A nanobody against a PemK/MazF family toxin

The target was a PemK/MazF family toxin from a type II toxin-antitoxin system of a Gemmatimonadota bacterium. Its binding site lay across a set of strands and the neighbouring loop and helical residues, where nonpolar side chains were mixed with charged ones.

Target sequence: MRQFDDDRGDPWVASVAEEDGGDYKGRFYLVLEGGGANRGHPAVALTDVRWNSLKTARRTLGTMSGVELRRRLRSALGRSRAP

Starting nanobody sequence: DVQLVESGGGLVQAGGSLRVSCAASGRTSRIRIMGWFRQAPGKEREFVAAIRWSSGITYYADSVKGRFTISRDSAKNTVYLQMNSLKPEDTAVYYCAAKPFRLVESDSPGGPYIYWGQGTQVTVSS

Co-folded model of the target and the binder:
């Protein structure tokens, strides 16, 4: 898992989730959990960020930039604010 | 998309019992675990209990162990929280939550949930 700050400087943790439903490609995906001012916010499942294996997921998450993580967080939160 | 609706909250005297329910609807076939959380005024939301959907394995916070029982009716996609021997400190809004995943490195029954209900108020008078 990875810690990063959002645009307001509040912490988030990025983790790898495995969805239930069998052993298939793409079953691992990114989940973001808020801290600080975002404590209590529902976890954000980024189901469009998927990996075929745990090994690849760990490697990729370990190398994702804070800029990319913040961008993905902004996009997900923007969708939840749509009327 | 999954919707969760709690019901059964109310006012009860200390030492009494109350059962709250949470009905899930929508894309419920992917729910892996459902749980109950509670939040008292001015305090952080805290884990109360959870149940794994497929196995029925249950988990409890230490503060409620022995007094509360979580159960499920899988045919109705509903979980229940039977609360016995209630204390004033159990007063809170009780929230139902669900998630379709496990975290591969740090999964816990109190870990992050993505689906949440609106909450139901439980008030325990002394």
């Amino acid at each position: 898992m990875r810690q990063f700050d959002d645009d307001r400087g509040d912490p988030w943790v990025a983790s790898v989730a495995e969805e239930d439903g069998g052993d298939y490609k793409g079953r691992f995906y990114l989940v973001l959990e808020g801290g600080g001012a975002n404590r209590g916010h529902p976890a954000v499942a980024l189901t469009d960020v998927r990996w075929n294996s745990l090994k690849t997921a760990r490697r990729t998450l370990g190398t994702m930039s804070g800029v990319e993580l913040r961008r993905r967080l902004r996009s997900a939160l923007g969708r939840s604010r749509a009327p | 998309d999954v919707q969760l609706v709690e019901s059964g909250g109310g006012l009860v005297q200390a030492g009494g019992s109350l059962r709250v329910s949470c009905a899930a609807s929508g894309r419920t076939s992917r729910i892996r675990i459902m749980g109950w959380f509670r939040q008292a005024p001015g305090k952080e939301r805290e884990f109360v209990a959870a149940i794994r959907w497929s196995s029925g394995i249950t988990y409890y916070a230490d503060s409620v162990k022995g007094r509360f029982t979580i159960s499920r009716d899988s045919a109705k996609n509903t979980v229940y929280l039977q609360m016995n021997s209630l204390k004033p400190e159990d007063t809170a809004v009780y929230y139902c939550a669900a998630k379709p995943f496990r975290l591969v490195e740090s999964d816990s029954p109190g870990g992050p949930y993505i689906y949440w209900g609106q909450g139901t108020q439980v008030t325990v008078s002394s």

No assay was performed, and all structures and effects on binding were predicted by a model. Residues are numbered sequentially along each chain, not by an antibody scheme.

At the start, the binder's third complementarity-determining region (CDR3) ran along the target strand carrying Val16 and Glu18. Arg30 in its CDR1 formed a salt bridge with target Glu19, and its framework met the target loop containing Arg39, Gly40 and Pro42. A script chose the swaps, and each trial was built on and compared with the best design so far, called the template.

In the first trial, predicted affinity after P100R stood far below that of the template. Binder Pro100, in CDR3, had shared a backbone hydrogen bond with target Asp20. Arginine replaced a compact ring with a long, charged chain that may have been hard to accommodate, but the variant could not be placed reliably enough to tell.

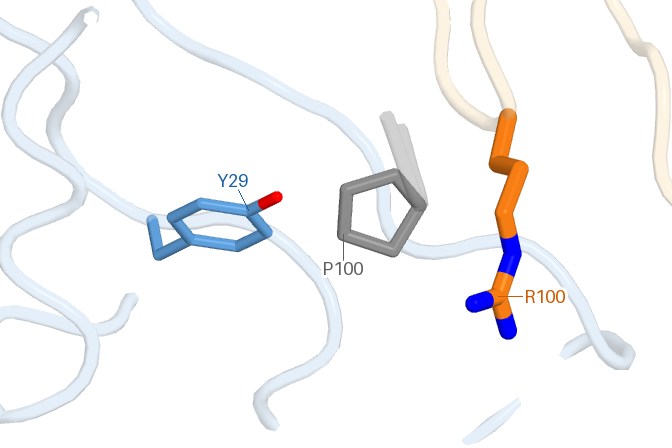
P100R is shown near target Tyr29, with the old side chain gray, the new one orange and the target blue. These views use one predicted model apiece and draw its polar contacts as dashes; the text goes by what most predictions agree on, which may be fewer bonds.

The second trial, F101M+L103N, greatly weakened predicted affinity. In the binder's CDR3, Phe101 had rested against target Ala17, Tyr29 and Val31, with Leu103 also against Ala17. The variant had no dependable binding geometry. Removing an aromatic ring and adding a polar amide plausibly spoiled this nonpolar patch, though the two effects could not be separated.

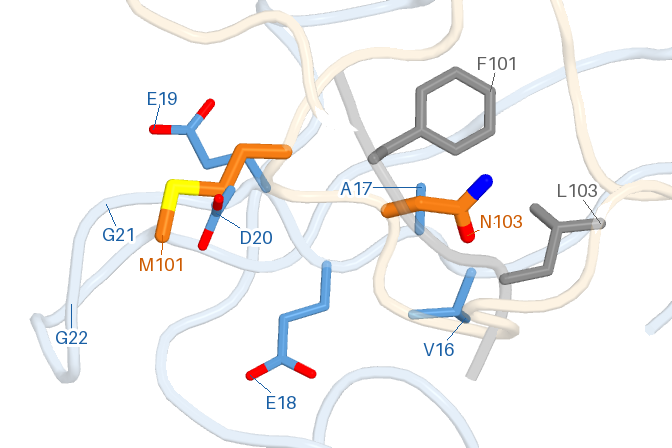
F101M+L103N is laid onto the earlier design's pose, beside target Val16 through Gly22.

Between R32K and the template, in the third trial, the predicted binding advantage went to the template by a wide margin. Binder Arg32, in CDR1, had only grazed target Glu18 and Asp20, and lysine kept its positive charge. Yet the model could no longer position the binder with confidence, a result those faint contacts did not explain.

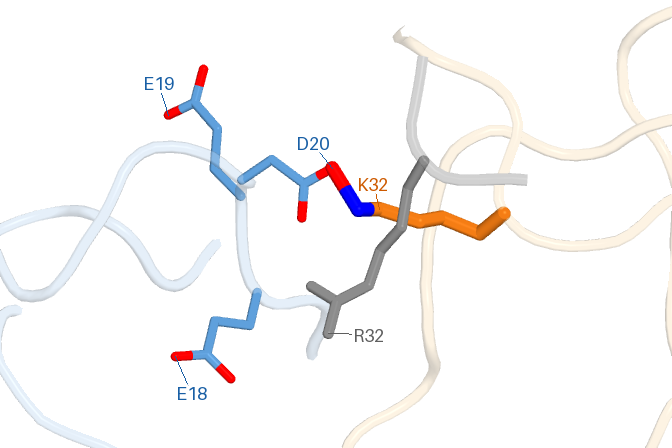
R32K is shown with target Glu18, Glu19 and Asp20.

According to the model, R32P+P112V, the fourth trial, probably lowered affinity sharply. Besides removing binder Arg32 again, it replaced CDR3 Pro112, which had leaned on target Glu33. Adding a proline to one loop and taking one from another could have reshaped either, but no trustworthy complex emerged to show it.

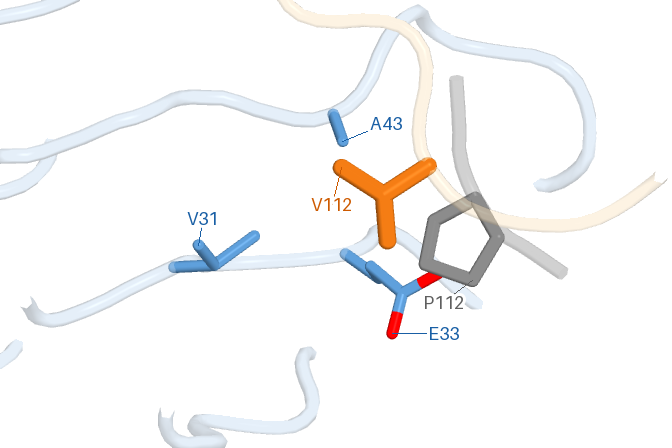
The P112V swap is shown with target Val31, Glu33 and Ala43.

In the fifth trial, computed affinity after V104G fell far short of the template's. Binder Val104, in CDR3, had made a backbone hydrogen bond with target Val16 and nestled among Val16, Glu18, Phe28 and Leu54. The variant's placement was uncertain. Glycine offered no side chain to fill that space and probably loosened the loop as well.

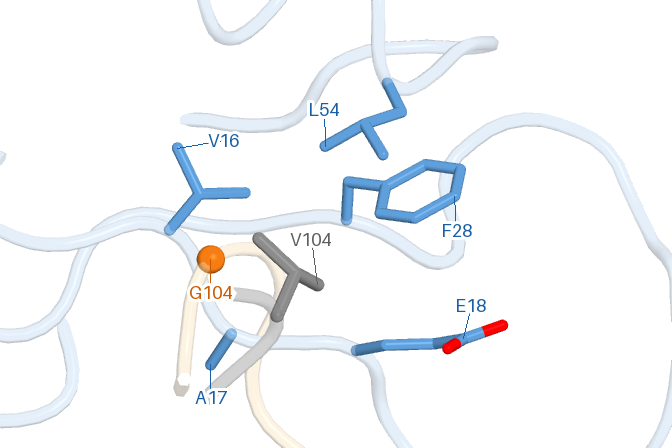
V104G is laid onto the earlier design's pose, near target Val16, Glu18, Phe28 and Leu54.

The sixth trial, F101I, severely weakened modelled affinity and left no reliable arrangement of the complex. Since isoleucine is also nonpolar, hydrophobicity alone seemed insufficient at this binder position. The flat phenylalanine ring probably fitted target Ala17, Tyr29 and Val31 better than a branched chain could.

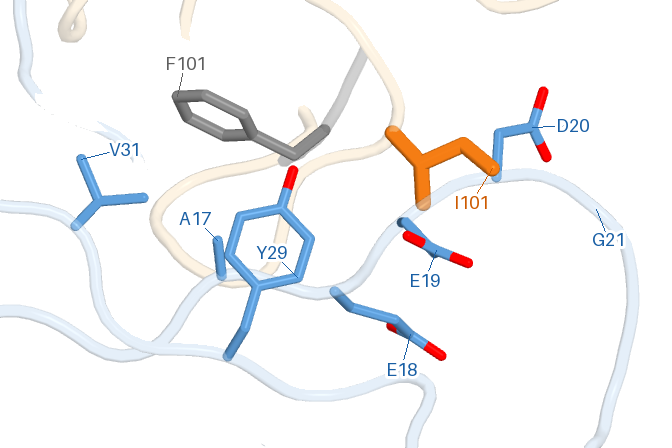
F101I is laid onto the earlier design's pose, with target residues including Ala17, Tyr29 and Val31.

The seventh trial set E105D against the template, and predicted binding was roughly a tie. Binder Glu105, in CDR3, had hydrogen-bonded to the backbone of target Met1 and lain against Arg58 in a salt bridge. The shorter aspartate kept only the bridge. Packing also lapsed between binder Arg45 and target Gly40, and between binder Val104 and target Glu18. The charge pairing appeared to matter more than the lost contacts, but the swap was not kept.

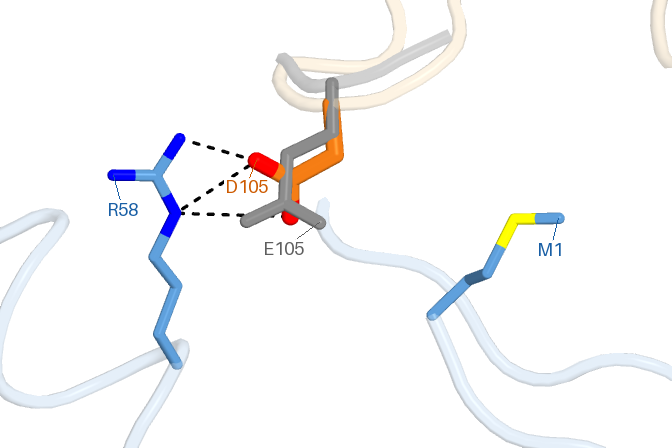
E105D is shown with target Met1 and Arg58.

The model indicated that P112R, the eighth trial, probably reduced affinity by a large amount. Binder Pro112 had touched target Glu33, so arginine might have offered a salt bridge, but no credible bound arrangement was found. Its bulk may have outweighed any benefit from its charge.

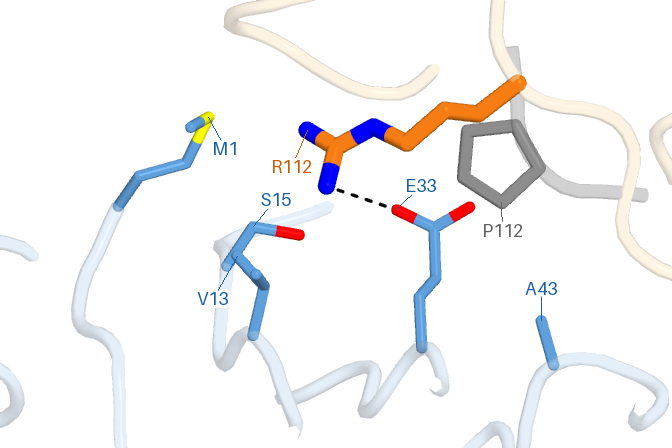
P112R is shown with target Met1, Val13, Ser15, Glu33 and Ala43.

In the ninth trial, expected affinity after R102Y lay far below the template's. Binder Arg102, in CDR3, had held target Glu18 through both a backbone hydrogen bond and a salt bridge. Tyrosine could in principle preserve the backbone bond, so the missing charge was a likely cause, although the new complex was too uncertain to inspect.

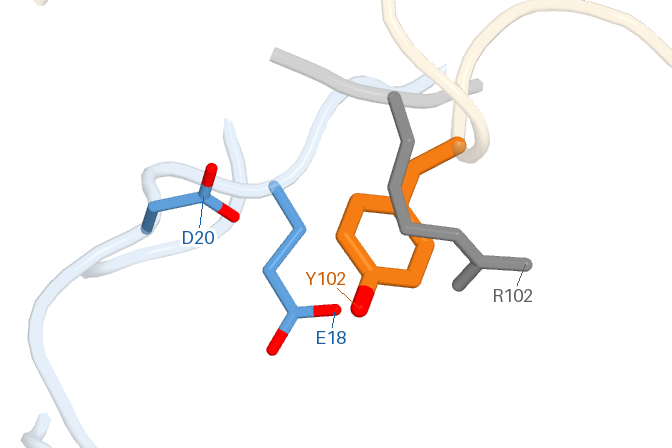
R102Y is shown with target Glu18 and Asp20.

The tenth trial, P112A+I114V, improved predicted affinity, and this variant replaced the starting design as the template. Binder Ala112 stayed against target Glu33 and gained a hydrogen bond to it from its backbone. Further along CDR3, Val114 kept isoleucine's contact with target Ala43 but not with Ala45, while framework Glu44 lost its packing against target Arg39. Unlike proline, alanine has a backbone NH to donate, which offered a plausible explanation, but neither swap was tested alone.

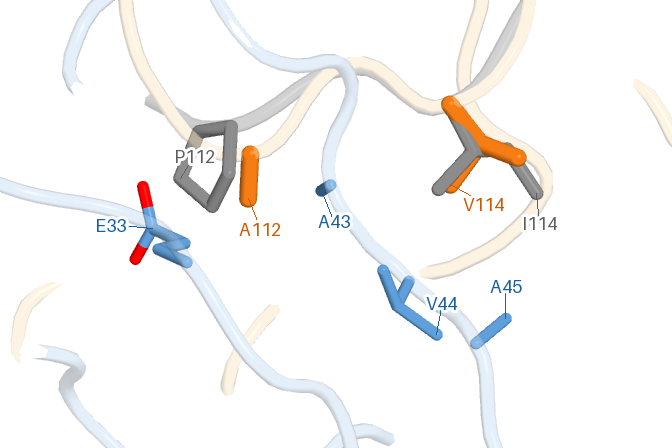
P112A+I114V is shown with target Glu33, Ala43, Val44 and Ala45.

In the eleventh trial, A112S and the new template came out about even in predicted binding. Serine hydrogen-bonded to target Glu33 in place of alanine's backbone bond and packing, and binder Arg32 lost a salt bridge that it had by then formed with target Asp20. Either small residue seemed acceptable, and alanine was retained.

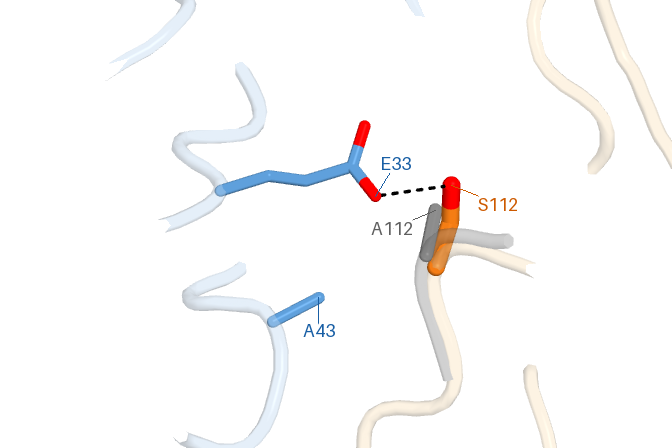
A112S is shown with target Glu33 and Ala43.

By the model's estimate, V104R, the twelfth trial, probably lowered affinity greatly. Arginine kept the backbone bond with target Val16 and the contact with Leu54, lay against Glu18 in a salt bridge, and added a backbone hydrogen bond to Arg58. However, valine's packing with target Val16 and Phe28 disappeared, the binder shifted, and its Ala112 no longer rested against target Glu33. New polar contacts apparently could not replace a snug nonpolar fit.

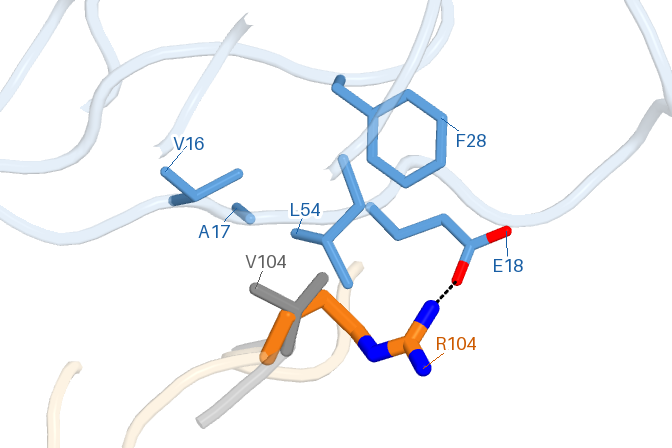
V104R is shown with target Val16, Ala17, Glu18, Phe28 and Leu54.

In the thirteenth trial, modelled affinity after F101W+Y113V stood far beneath the template's, and the binder could not be confidently located on the target. Tryptophan may have been too large for the phenylalanine site on target Ala17, Tyr29 and Val31. Alternatively, valine may have disturbed the backbone hydrogen bond between CDR3 Tyr113 and target Ala43.

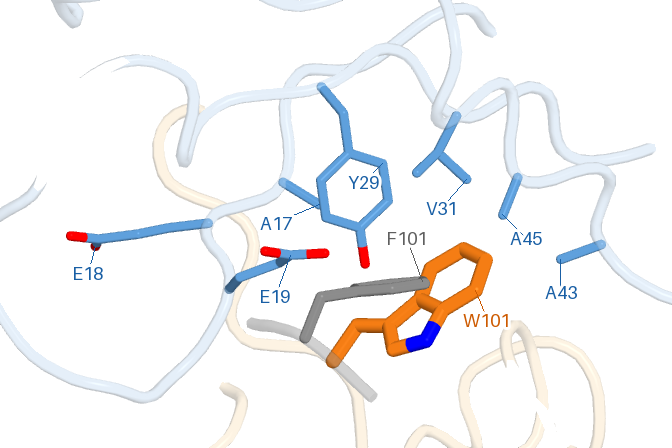
The F101W swap is shown among target residues including Ala17, Tyr29 and Val31.

The fourteenth trial, L103W+E105D, greatly weakened computed affinity. Binder Leu103 had lain against target Ser15 and Ala17, whereas tryptophan only brushed Val16 and Ala17. Binder Asp105 kept the bridge to target Arg58 and touched Val16, but lost the bond to Met1. Between the swaps, Val104 lost its backbone bond with target Val16 and its contact with Phe28. Because E105D alone had been neutral on the earlier template, the bulky tryptophan was the likelier cause.

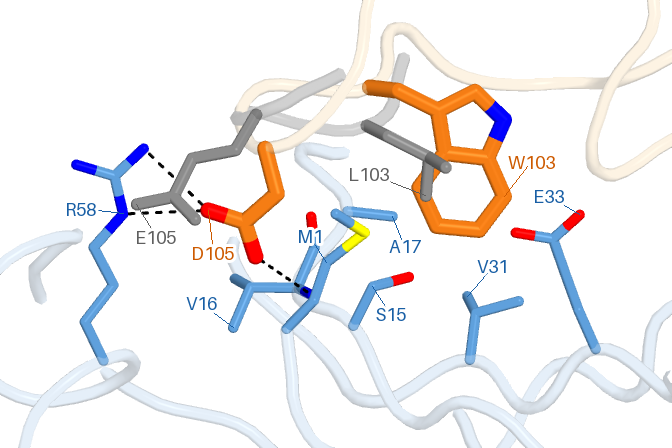
L103W+E105D is shown with target residues including Met1, Ser15, Val16, Ala17 and Arg58.

Between S106N and the template, in the fifteenth trial, the predicted binding advantage went to the variant, which became the template. Binder Ser106, in CDR3, had scarcely reached target Met1, while asparagine settled against it. The slightly longer side chain probably closed a gap.

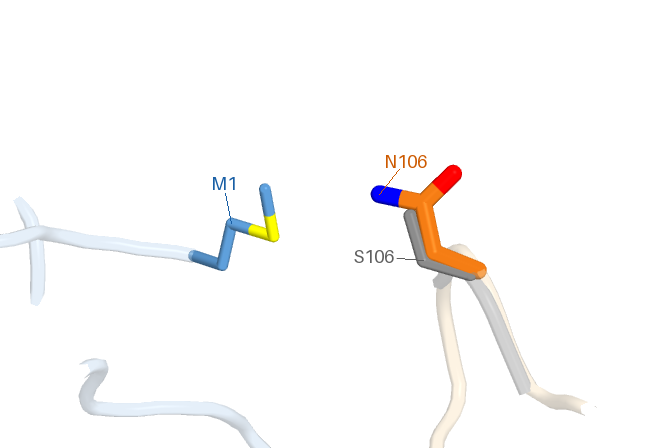
S106N is shown beside target Met1.

The model suggested that V104G, repeated on this template in the sixteenth trial, probably cut affinity steeply. The backbone bond to target Val16 and the packing against Val16, Phe28 and Leu54 gave way to no lasting contact, and the binder sat differently on the target. The swaps adopted so far evidently had not made this valine dispensable.

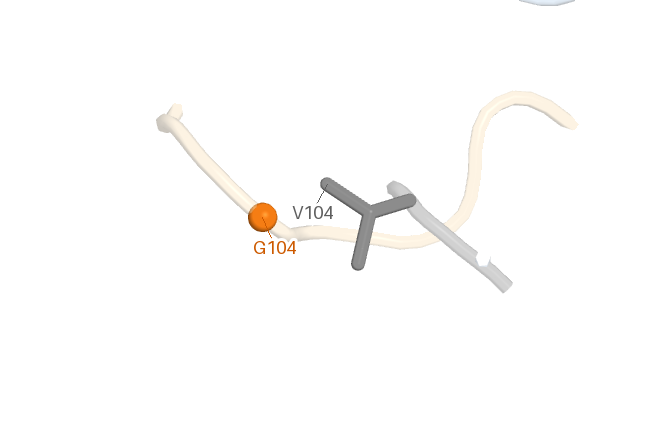
V104G is shown with the old binder laid onto the new pose and no target residue close enough to draw.

In the seventeenth trial, predicted affinity after P100N stood above the template's, and the swap was carried forward. By then binder Pro100 only skimmed target Glu19, Asp20 and Tyr29. Asparagine fitted against Glu19, and binder Arg30 gained a hydrogen bond to the backbone of target Gly21, although binder Arg32 lost packing against Asp20. Read beside P100R, made on an earlier template, this suggested room for a modest neutral side chain but not a long charged one.

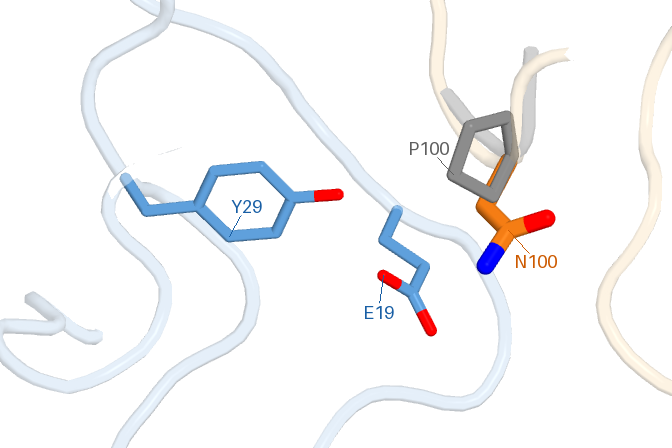
P100N is shown with target Glu19 and Tyr29.

The eighteenth trial, E105L+V114I, sharply weakened predicted affinity. Leucine gave up the salt bridge to target Arg58 and the hydrogen bond to Met1, which it now hardly met, while binder Ile114 regained target Ala45 alongside Ala43. The recent links from binder Arg30 to target Gly21 and from binder Asn100 to target Glu19 were also lost. Removal of the negative charge was a plausible cause, consistent with the tolerance of aspartate, but the paired swaps left this unproven.

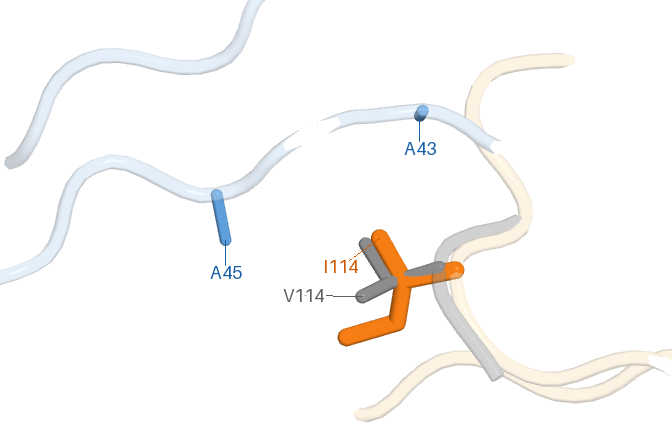
The V114I swap is shown with target Ala43 and Ala45.

The best design overall came from the seventeenth trial and carried P100N+S106N+P112A+I114V. It was predicted to bind far better than the starting nanobody, with a confidently modelled interface.

Final nanobody sequence: DVQLVESGGGLVQAGGSLRVSCAASGRTSRIRIMGWFRQAPGKEREFVAAIRWSSGITYYADSVKGRFTISRDSAKNTVYLQMNSLKPEDTAVYYCAAKNFRLVENDSPGGAYVYWGQGTQVTVSS

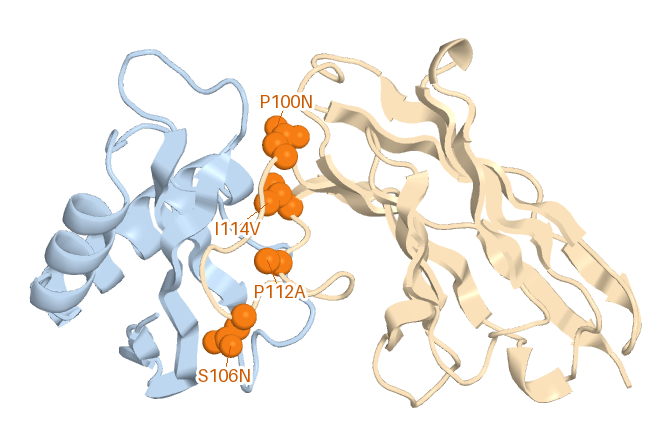
The whole final complex is shown with the target pale blue, the binder pale orange and the side chains that differ from the start as orange spheres.

For this target, the predictions favored a CDR3 that paired its backbone with target Val16, Glu18 and Ala43 and supplied closely fitting nonpolar side chains. These were Phe101 against target Ala17, Tyr29 and Val31, Leu103 against target Ser15, Ala17 and Val31, and Val104 against target Val16, Phe28 and Leu54. Around that core they favored complementary charges, with binder Arg102 facing Glu18, binder Arg32 facing Asp20 and an acidic residue at binder position 105 facing Arg58. Binder Arg30, Glu44, Arg45 and Trp116 extended the interface but were never varied.

The predicted gains came from modest changes beside the core: asparagines at binder positions 100 and 106, and a small residue at 112 able to hydrogen-bond with target Glu33, introduced together with valine at 114. The predictions argued against replacing the phenyl ring at binder position 101, putting glycine or arginine at 104, giving up arginine at 32 or 102, and introducing it at 100 or 112, even with acidic target residues nearby. Less directly, the paired swaps cautioned against a bulky or polar residue at 103 and an uncharged one at 105.